# Mutating a minibinder against a LicD-family nucleotidyltransferase domain

Target, a LicD/FKTN/FKRP nucleotidyltransferase domain-containing protein from Bradymonas sediminis: MNMAQCKENLFVLADILDAQSIRYGIIYGTLLGAIRDNGFIPWDEDVDLFVLDEDRQLFLSLLFEMRQEDLEVVRYTGDLLSLMRGSDYIDIYFMRRKLFGDRVCGADRLRARFFETRETIQFLGRSFPTVAEPEAFLDYAYGKDWKTPIKHKHAEVVPVYNRCKSLIRVAQIKATERLKNVAKTFIGR

Starting minibinder, 66 residues: MEIRPATPEEKEIFLELVKSVIEGNPKKYSKEELIEKLREQFGIRAENGQIDMELALSVAEAYLSQ

The predicted pose of the binder on its target:
């Protein structure tokens, strides 16, 4: 990870999201680094953000603005979107709301308590939103020993990226149906 | 930061590009031309030489819902 590039990429994206009041926050390894290490985890490979699914459409409508800052989409599979700028990338986890407020990202289910509100933390000299109860979230995601640095430790809640591969086949079928629906919309305009 | 919103014309260009693929009209745009236009204007990269049609359609739906 190039820490200076990752900081610049995060700040550029955050400015776009803040300007549109998109409900996002730092999460997973980025949140762990912010709280435990007061910075990026040195062996981390990406920046991790969530976006509440209610704002997914608004987020996607900002691709032109993101392009002006050299952010390019390099992956979009179900609930995972990856933006690249330079040689480093940001993973966006869209958090779909279930009936009682729990969130689903791909196959992973996350407790409502972490997403009912957002907390603000200091990271890299700037305020960022994050999940409610950030230390409780880290206990949940990494287990009780997250405060001890362990090289290559992964969240016990596996990032959606690897699990989304099993859902690609279903998304391809639904994309065919969406193609038909979008074509009807264009014709009716 | 001096970021501007897409103009209505730029949104219509994106929607036209996606429409040409949906209608199966490769004579208007080759696959390579579509990939280049989507990346140059909207930052949509092809993966392994293939267009991410789920992304392009999701963005088209987002523009139409505005």
């Amino acid at each position: 990870m190039n820490m200076a590039q990752c900081k610049e990429n995060l700040f550029v994206l955050a400015d776009i999201l803040d300007a549109q009041s998109i409900r996002y926050g730092i999460i997973y390894g980025t949140l762990l680094g912010a709280i435990r290490d007061n910075g990026f985890i040195p062996w981390d490979e990406d920046v991790d953000l969530f976006v509440l699914d209610e704002d997914r459409q608004l987020f996607l409508s900002l691709l032109f603005e993101m392009r002006q800052e050299d952010l390019e989409v390099v992956r979009y599979t179900g609930d995972l979107l990856s933006l690249m700028r330079g040689s480093d990338y940001i993973d966006i986890y869209f958090m779909r709301r279930k009936l009682f407020g729990d969130r689903v990202c791909g196959a992973d289910r996350l407790r409502a308590r972490f997403f009912e509100t957002r907390e603000t933390i200091q990271f890299l000299g700037r305020s960022f939103p994050t999940v409610a109860e950030p230390e409780a979230f880290l206990d949940y995601a990494y287990g009780k020993d997250w405060k001890t640095p362990i090289k290559h430790k992964h969240a016990e809640v596996v990032p959606v990226y690897n699990r989304c591969k099993s859902l690609i086949r279903v998304a391809q079928i639904k994309a065919t149906e969406r193609l038909k629906n979008v074509a009807k919309t264009f014709i009716g305009r | 930061m001096e970021i501007r919103p897409a103009t209505p014309e730029e949104k219509e260009i994106f929607l036209e590009l996606v429409k040409s693929v949906i209608e199966g009209n490769p004579k208007k745009y080759s696959k390579e031309e579509l990939i280049e236009k989507l990346r140059e204007q909207f930052g949509i990269r092809a993966e392994n030489g293939q267009i991410d049609m789920e992304l392009a359609l999701s963005v088209a739906e987002a523009y139409l819902s505005q």

The site combined helical surfaces with a strand edge. Target Leu63, Phe64, Val73 and Tyr76 offered nonpolar packing, with Arg67 and Glu72 supplying charges nearby, and another target helix presented Arg178, Leu179, Val182 and Phe186. The binder covered this surface with three helices and their flanking loops.

Every structure and outcome here was computed, and binding was never measured. Each round mutated the running best, initially the starting design, and was compared with it. Mutated positions always belong to the binder.

## The strand edge and neighboring helices

Round 1 combined R39Q and G43M. Arg39 had formed a salt bridge with target Glu72 and a backbone hydrogen bond with target Arg67, despite their like charges. Gly43 had bonded backbone to backbone with target Val73. Predicted affinity decreased sharply, and the variant had no reliable pose. Losing the salt bridge or crowding the strand edge with methionine could each have been responsible.

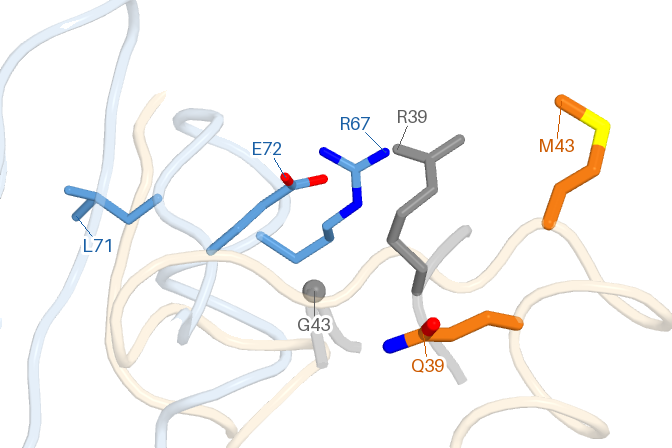
G43M and R39Q near target Arg67, Leu71 and Glu72, with old side chains gray, new ones orange and target residues blue. Only one of the repeated predictions is pictured each time, with dashes for its possible hydrogen bonds; some don't hold up in repeat predictions, and the text doesn't count them.

Round 2 introduced E10M and L55M. Glu10 had rested on target Phe64, and Leu55 against target Leu63, Val73 and Tyr76. The pair was predicted to be severely damaging, leaving the binder's placement uncertain. Flexible methionine may have filled that hollow less well than branched leucine, though E10M could also have contributed.

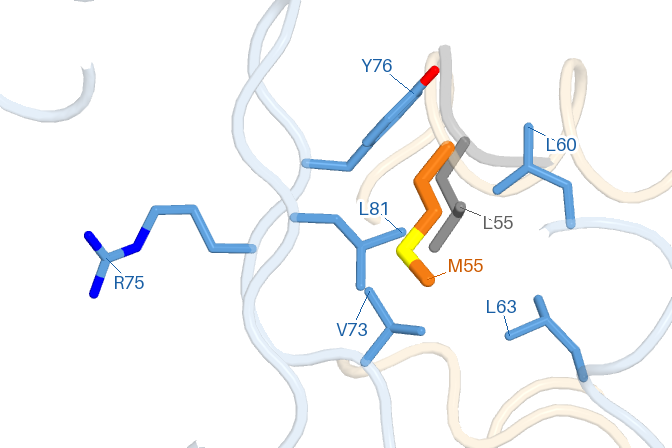
L55M among target Leu60, Leu63, Val73, Arg75, Tyr76 and Leu81.

In round 3, I22T replaced an isoleucine touching target Leu179 and Val182, while A62N replaced an alanine against target Gln57 and Ser61. The variant came out far behind in the prediction. It adopted another pose, with neither new residue in steady contact. Both mutations added polarity where nonpolar side chains had packed, a plausible cost.

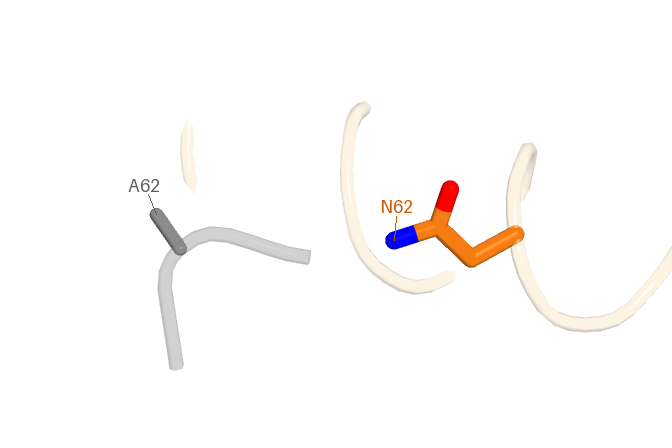
A62N, with no target residue close enough to draw.

Round 4 tested E54I alone, at a glutamate lying against target Tyr76. The mutation was computed to be strongly unfavorable, and no dependable pose emerged. Isoleucine branches close to the backbone and may have suited this helical position poorly. Greater hydrophobicity beside an aromatic ring did not guarantee a better fit.

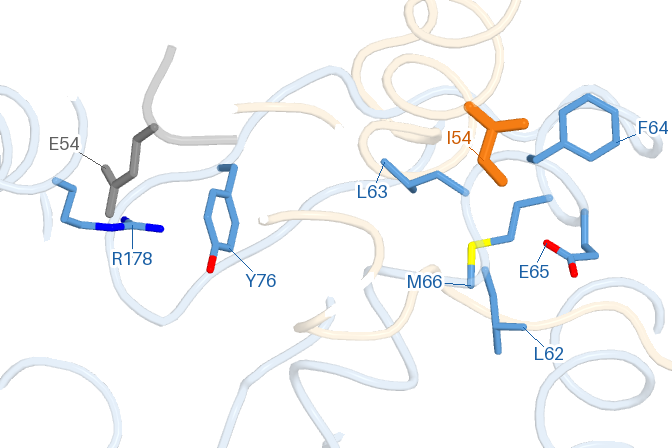
E54I with target Leu63, Phe64, Tyr76 and Arg178 among the residues drawn.

## The loop after helix 1

K27D, in round 5, reversed the charge of a lysine with no stable target contact. It was predicted to be tolerated, with essentially no change, and the running best stood. Although the pose differed, Asp27 also stayed clear of the target, which may explain why its charge mattered little.

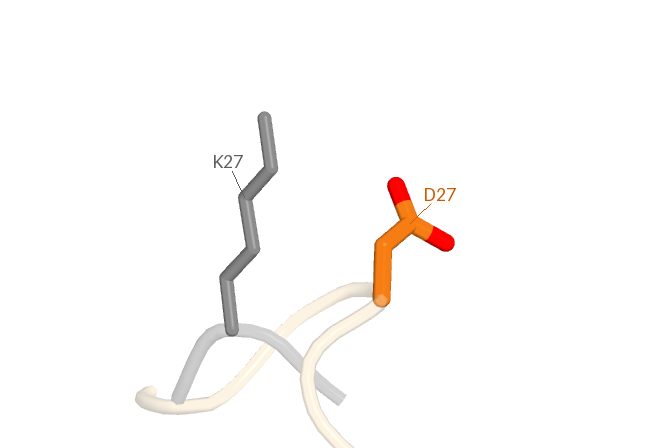
K27D, with no target residue nearby.

Round 6 made P26H next door, where proline likewise lacked a lasting contact. Predicted affinity increased, and this became the running best. His26 found no steady partner, and binder Val59 lost its packing on target Leu63, so the contacts did not explain the gain. Removing proline's backbone constraint may have acted indirectly.

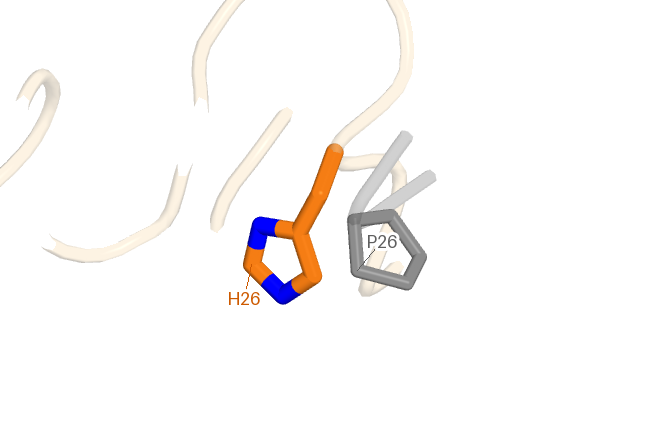
P26H, with no target residue within drawing distance.

## Helix 3 and the loops beside the target

Round 7 paired D52A with L57W. In the running best, Asp52 grazed target Tyr76 and Leu57 had no consistent contact. The combination was computed to be highly unfavorable. Neither replacement engaged the target, and the pose shifted: binder Ile3 left target Ile16 and Glu65, and binder Arg39 lost its hydrogen bond to target Arg67. Tryptophan's bulk or the loss of a polar loop residue may have displaced the binder.

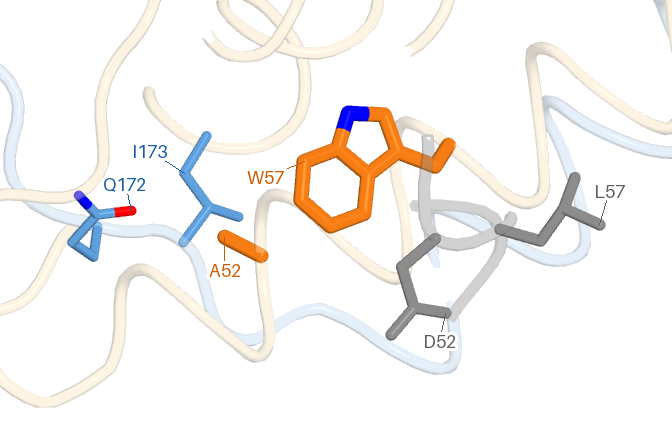
L57W and D52A, shown with target Gln172 and Ile173.

In round 8, A6M enlarged an alanine lying on target Phe64, and A60D charged one without a steady target contact. Predicted affinity fell steeply, with no trustworthy pose. Methionine may have been too large for the space, or aspartate may have destabilized helix 3.

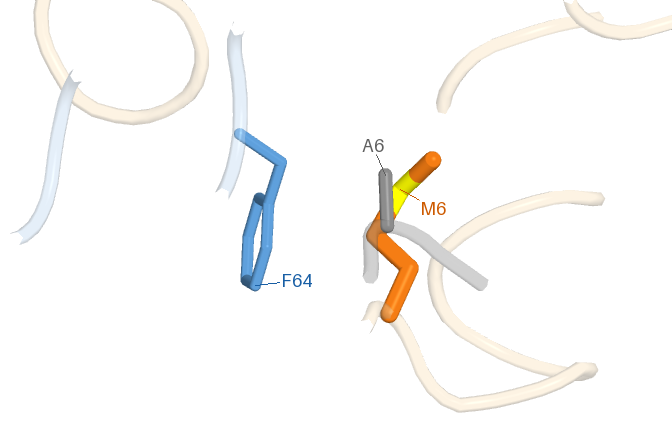
A6M beside target Phe64.

Round 9 combined I44V with L55M. Ile44 had only brushed target Leu63, whereas Leu55 packed on target Leu63, Val73 and Tyr76. This variant came out behind in the prediction. In its altered pose, Val44 grazed target Glu72 and Met55 held no steady contact, suggesting that the nonpolar packing had come apart.

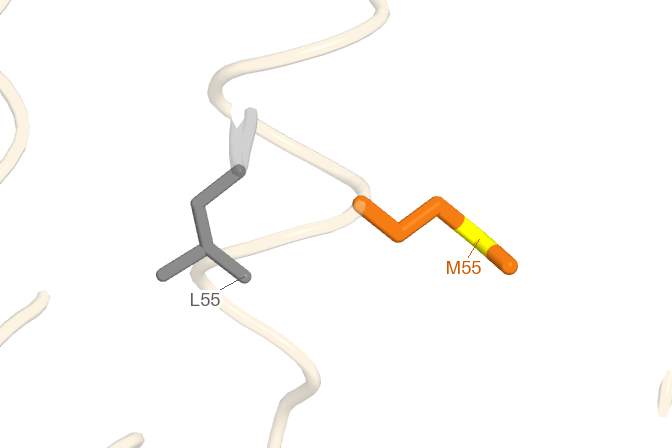
L55M, with no target residue close enough to show.

Round 10 brought I44W and E61Q, at residues lightly touching target Leu63 and Gln57, respectively. Together they were predicted to be very damaging, and the binder could not be placed with confidence. Tryptophan may have overfilled the space by the strand edge. Glutamine also removed the charge that had paired with target Arg178 in the starting design.

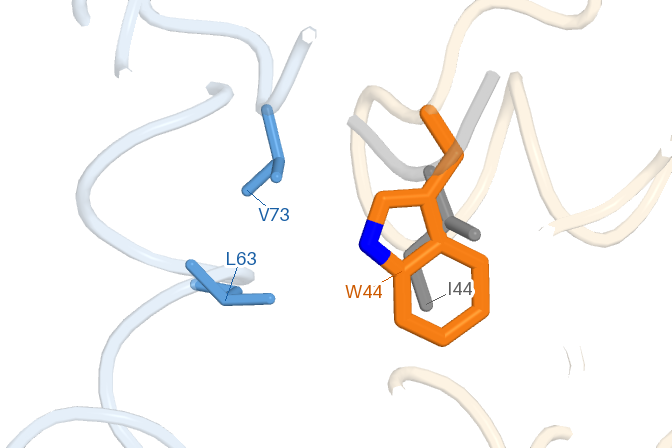
I44W next to target Leu63 and Val73.

Round 11 joined L55M to E61H, changing the leucine against target Leu63, Val73 and Tyr76 and the glutamate skimming target Gln57. The outcome was computed to be strongly unfavorable, without a reliable pose. Every variant containing Met55 had fallen behind, which implicated it, although it was never tested alone.

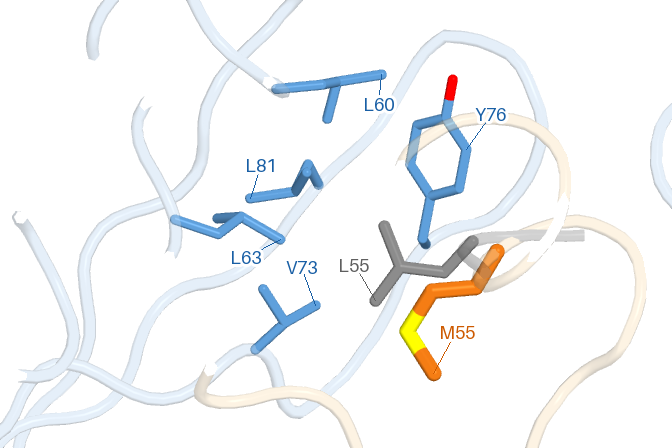
L55M surrounded by target Leu60, Leu63, Val73, Tyr76 and Leu81.

Round 12 made only Y63L, at a tyrosine packed on target Ser61. Predicted affinity decreased greatly. Leu63 of the binder still packed on that serine, so the contacts alone did not account for the loss. Tyrosine's broad ring or its hydroxyl may have supplied something leucine could not.

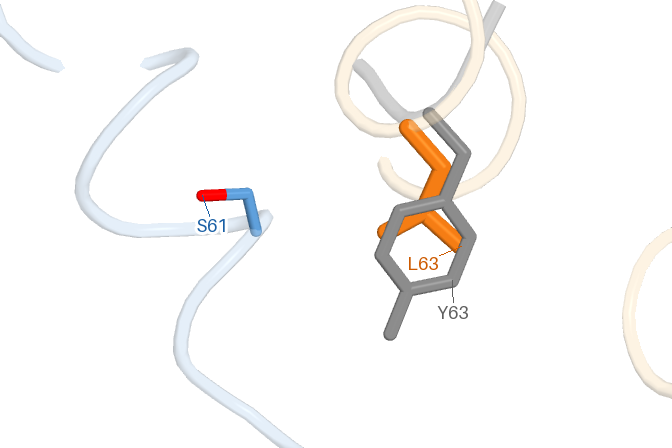
Y63L against target Ser61.

Round 13 combined M1L, at a methionine without a steady contact, with Y63L, again replacing the tyrosine on target Ser61. The pair finished far behind in the prediction. Leu1 made no lasting contact, binder Leu63 only grazed the serine, and binder Leu55 lost target Leu63. Given round 12, Y63L was probably sufficient to explain this.

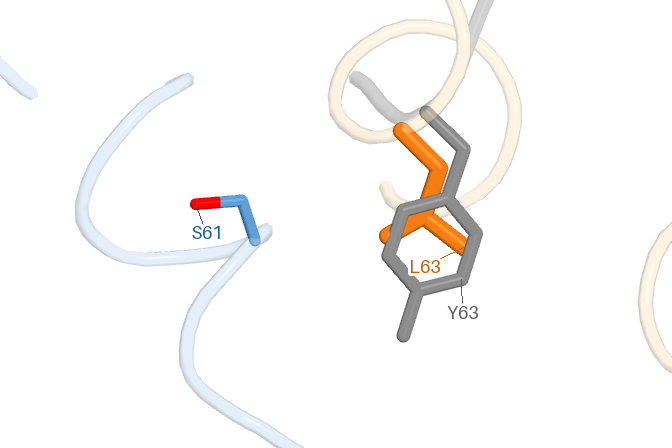
Y63L near target Ser61.

## The outer helices and the N-terminal segment

Round 14 introduced I13L and L64Q, where neither old residue steadily touched the target in the running best. The pair was predicted to be advantageous and was carried forward. Leu13 remained out of contact, while Gln64 packed on target Val182. Glutamine may have suited a partly exposed rim, or leucine may have steadied helix 1; their effects were not separated.

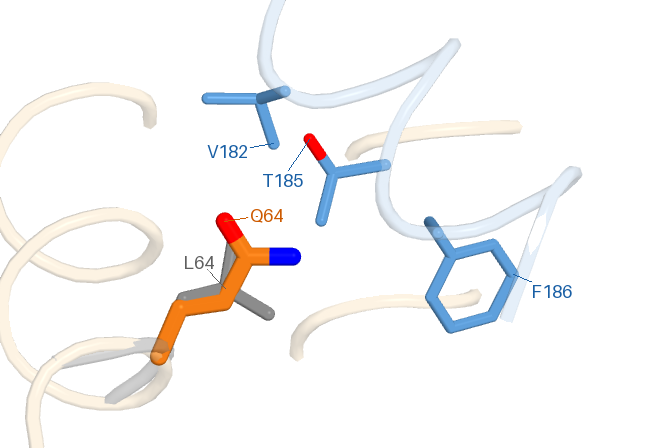
L64Q with target Val182, Thr185 and Phe186.

Round 15 placed glutamates at two positions through I22E and Y63E. Ile22 had packed on target Leu179, and Tyr63 on target Ser61. Predicted affinity dropped markedly, and no convincing pose remained. Burying a charge is costly, and both positions had already fared poorly in variants lacking their original side chains.

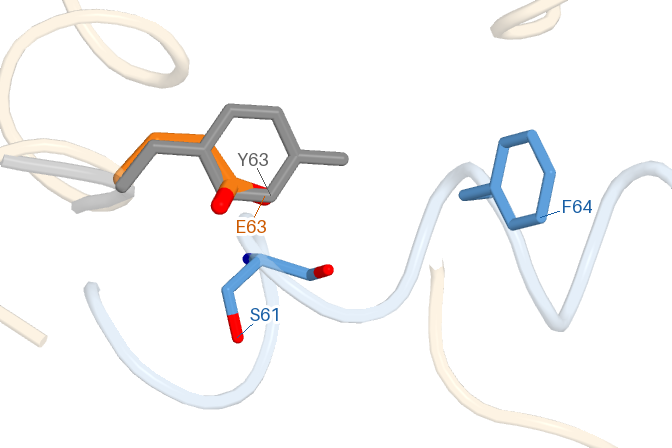
Y63E beside target Ser61 and Phe64.

Round 16 combined P5R and D52N. Pro5 had lightly touched target Phe64 and Glu65, and Asp52 had grazed target Tyr76. The pair was computed to be favorable and became the running best. Arg5 hydrogen-bonded to target Gln20 and formed a salt bridge with target Glu65, while Asn52 bonded to the backbone of target Tyr76.

Elsewhere, binder Ala6 gained a backbone hydrogen bond with target Glu65, binder Arg39 packed on target Glu72, and binder Val59 regained target Leu63. Binder Ile3, Arg4 and Leu57 lost contacts with target Glu69, Gln68 and Arg178, respectively. Both mutations turned glancing contacts into specific polar ones, a likely source of the gain, though neither was tested separately.

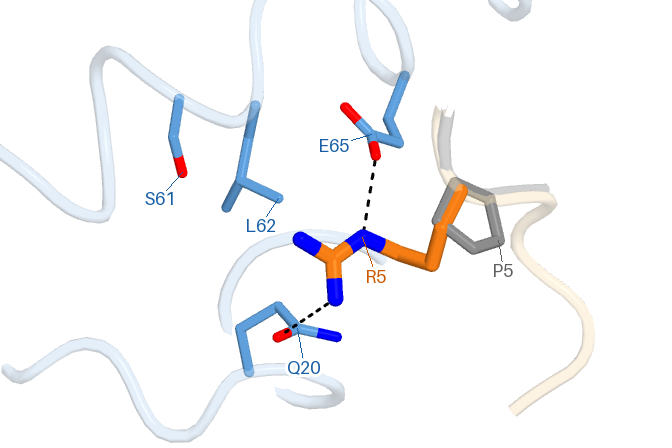
P5R with target Gln20, Ser61, Leu62 and Glu65.

## What the target wants from a binder

The best design carried P5R, I13L, P26H, D52N and L64Q. It came out far ahead of the start in the prediction, with a confidently modelled interface.

Its sequence: MEIRRATPEEKELFLELVKSVIEGNHKKYSKEELIEKLREQFGIRAENGQINMELALSVAEAYQSQ

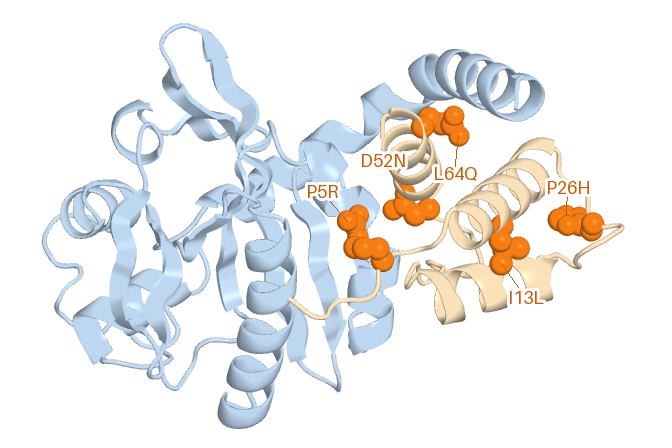
The whole final complex, with the target pale blue, the binder pale orange and side chains differing from the start as orange spheres.

The predictions favored a closely fitted nonpolar center. Binder Ile44, Leu55 and Val59 covered target Leu63, and binder Ala6 and Phe42 lay on target Phe64. Binder Gly43 and Arg45 paired with the backbone of target Val73. Single mutations gave the clearest support for keeping binder Glu54 against target Tyr76 and binder Tyr63 against target Ser61.

Around this center, the favored design matched polar partners: binder Arg5 with target Gln20 and Glu65, Arg39 and Arg45 with target Glu72, Glu40 with target Arg67, Glu61 with target Arg178, and Asn52 with the backbone of target Tyr76. Away from the interface, the predictions also preferred histidine to proline at binder position 26.

They disfavored variants with extra bulk at binder positions 6, 43, 44 or 57, methionine at 55, or polar replacements at 22 and 62. Those warnings came from paired mutations, so each individual assignment remains an inference.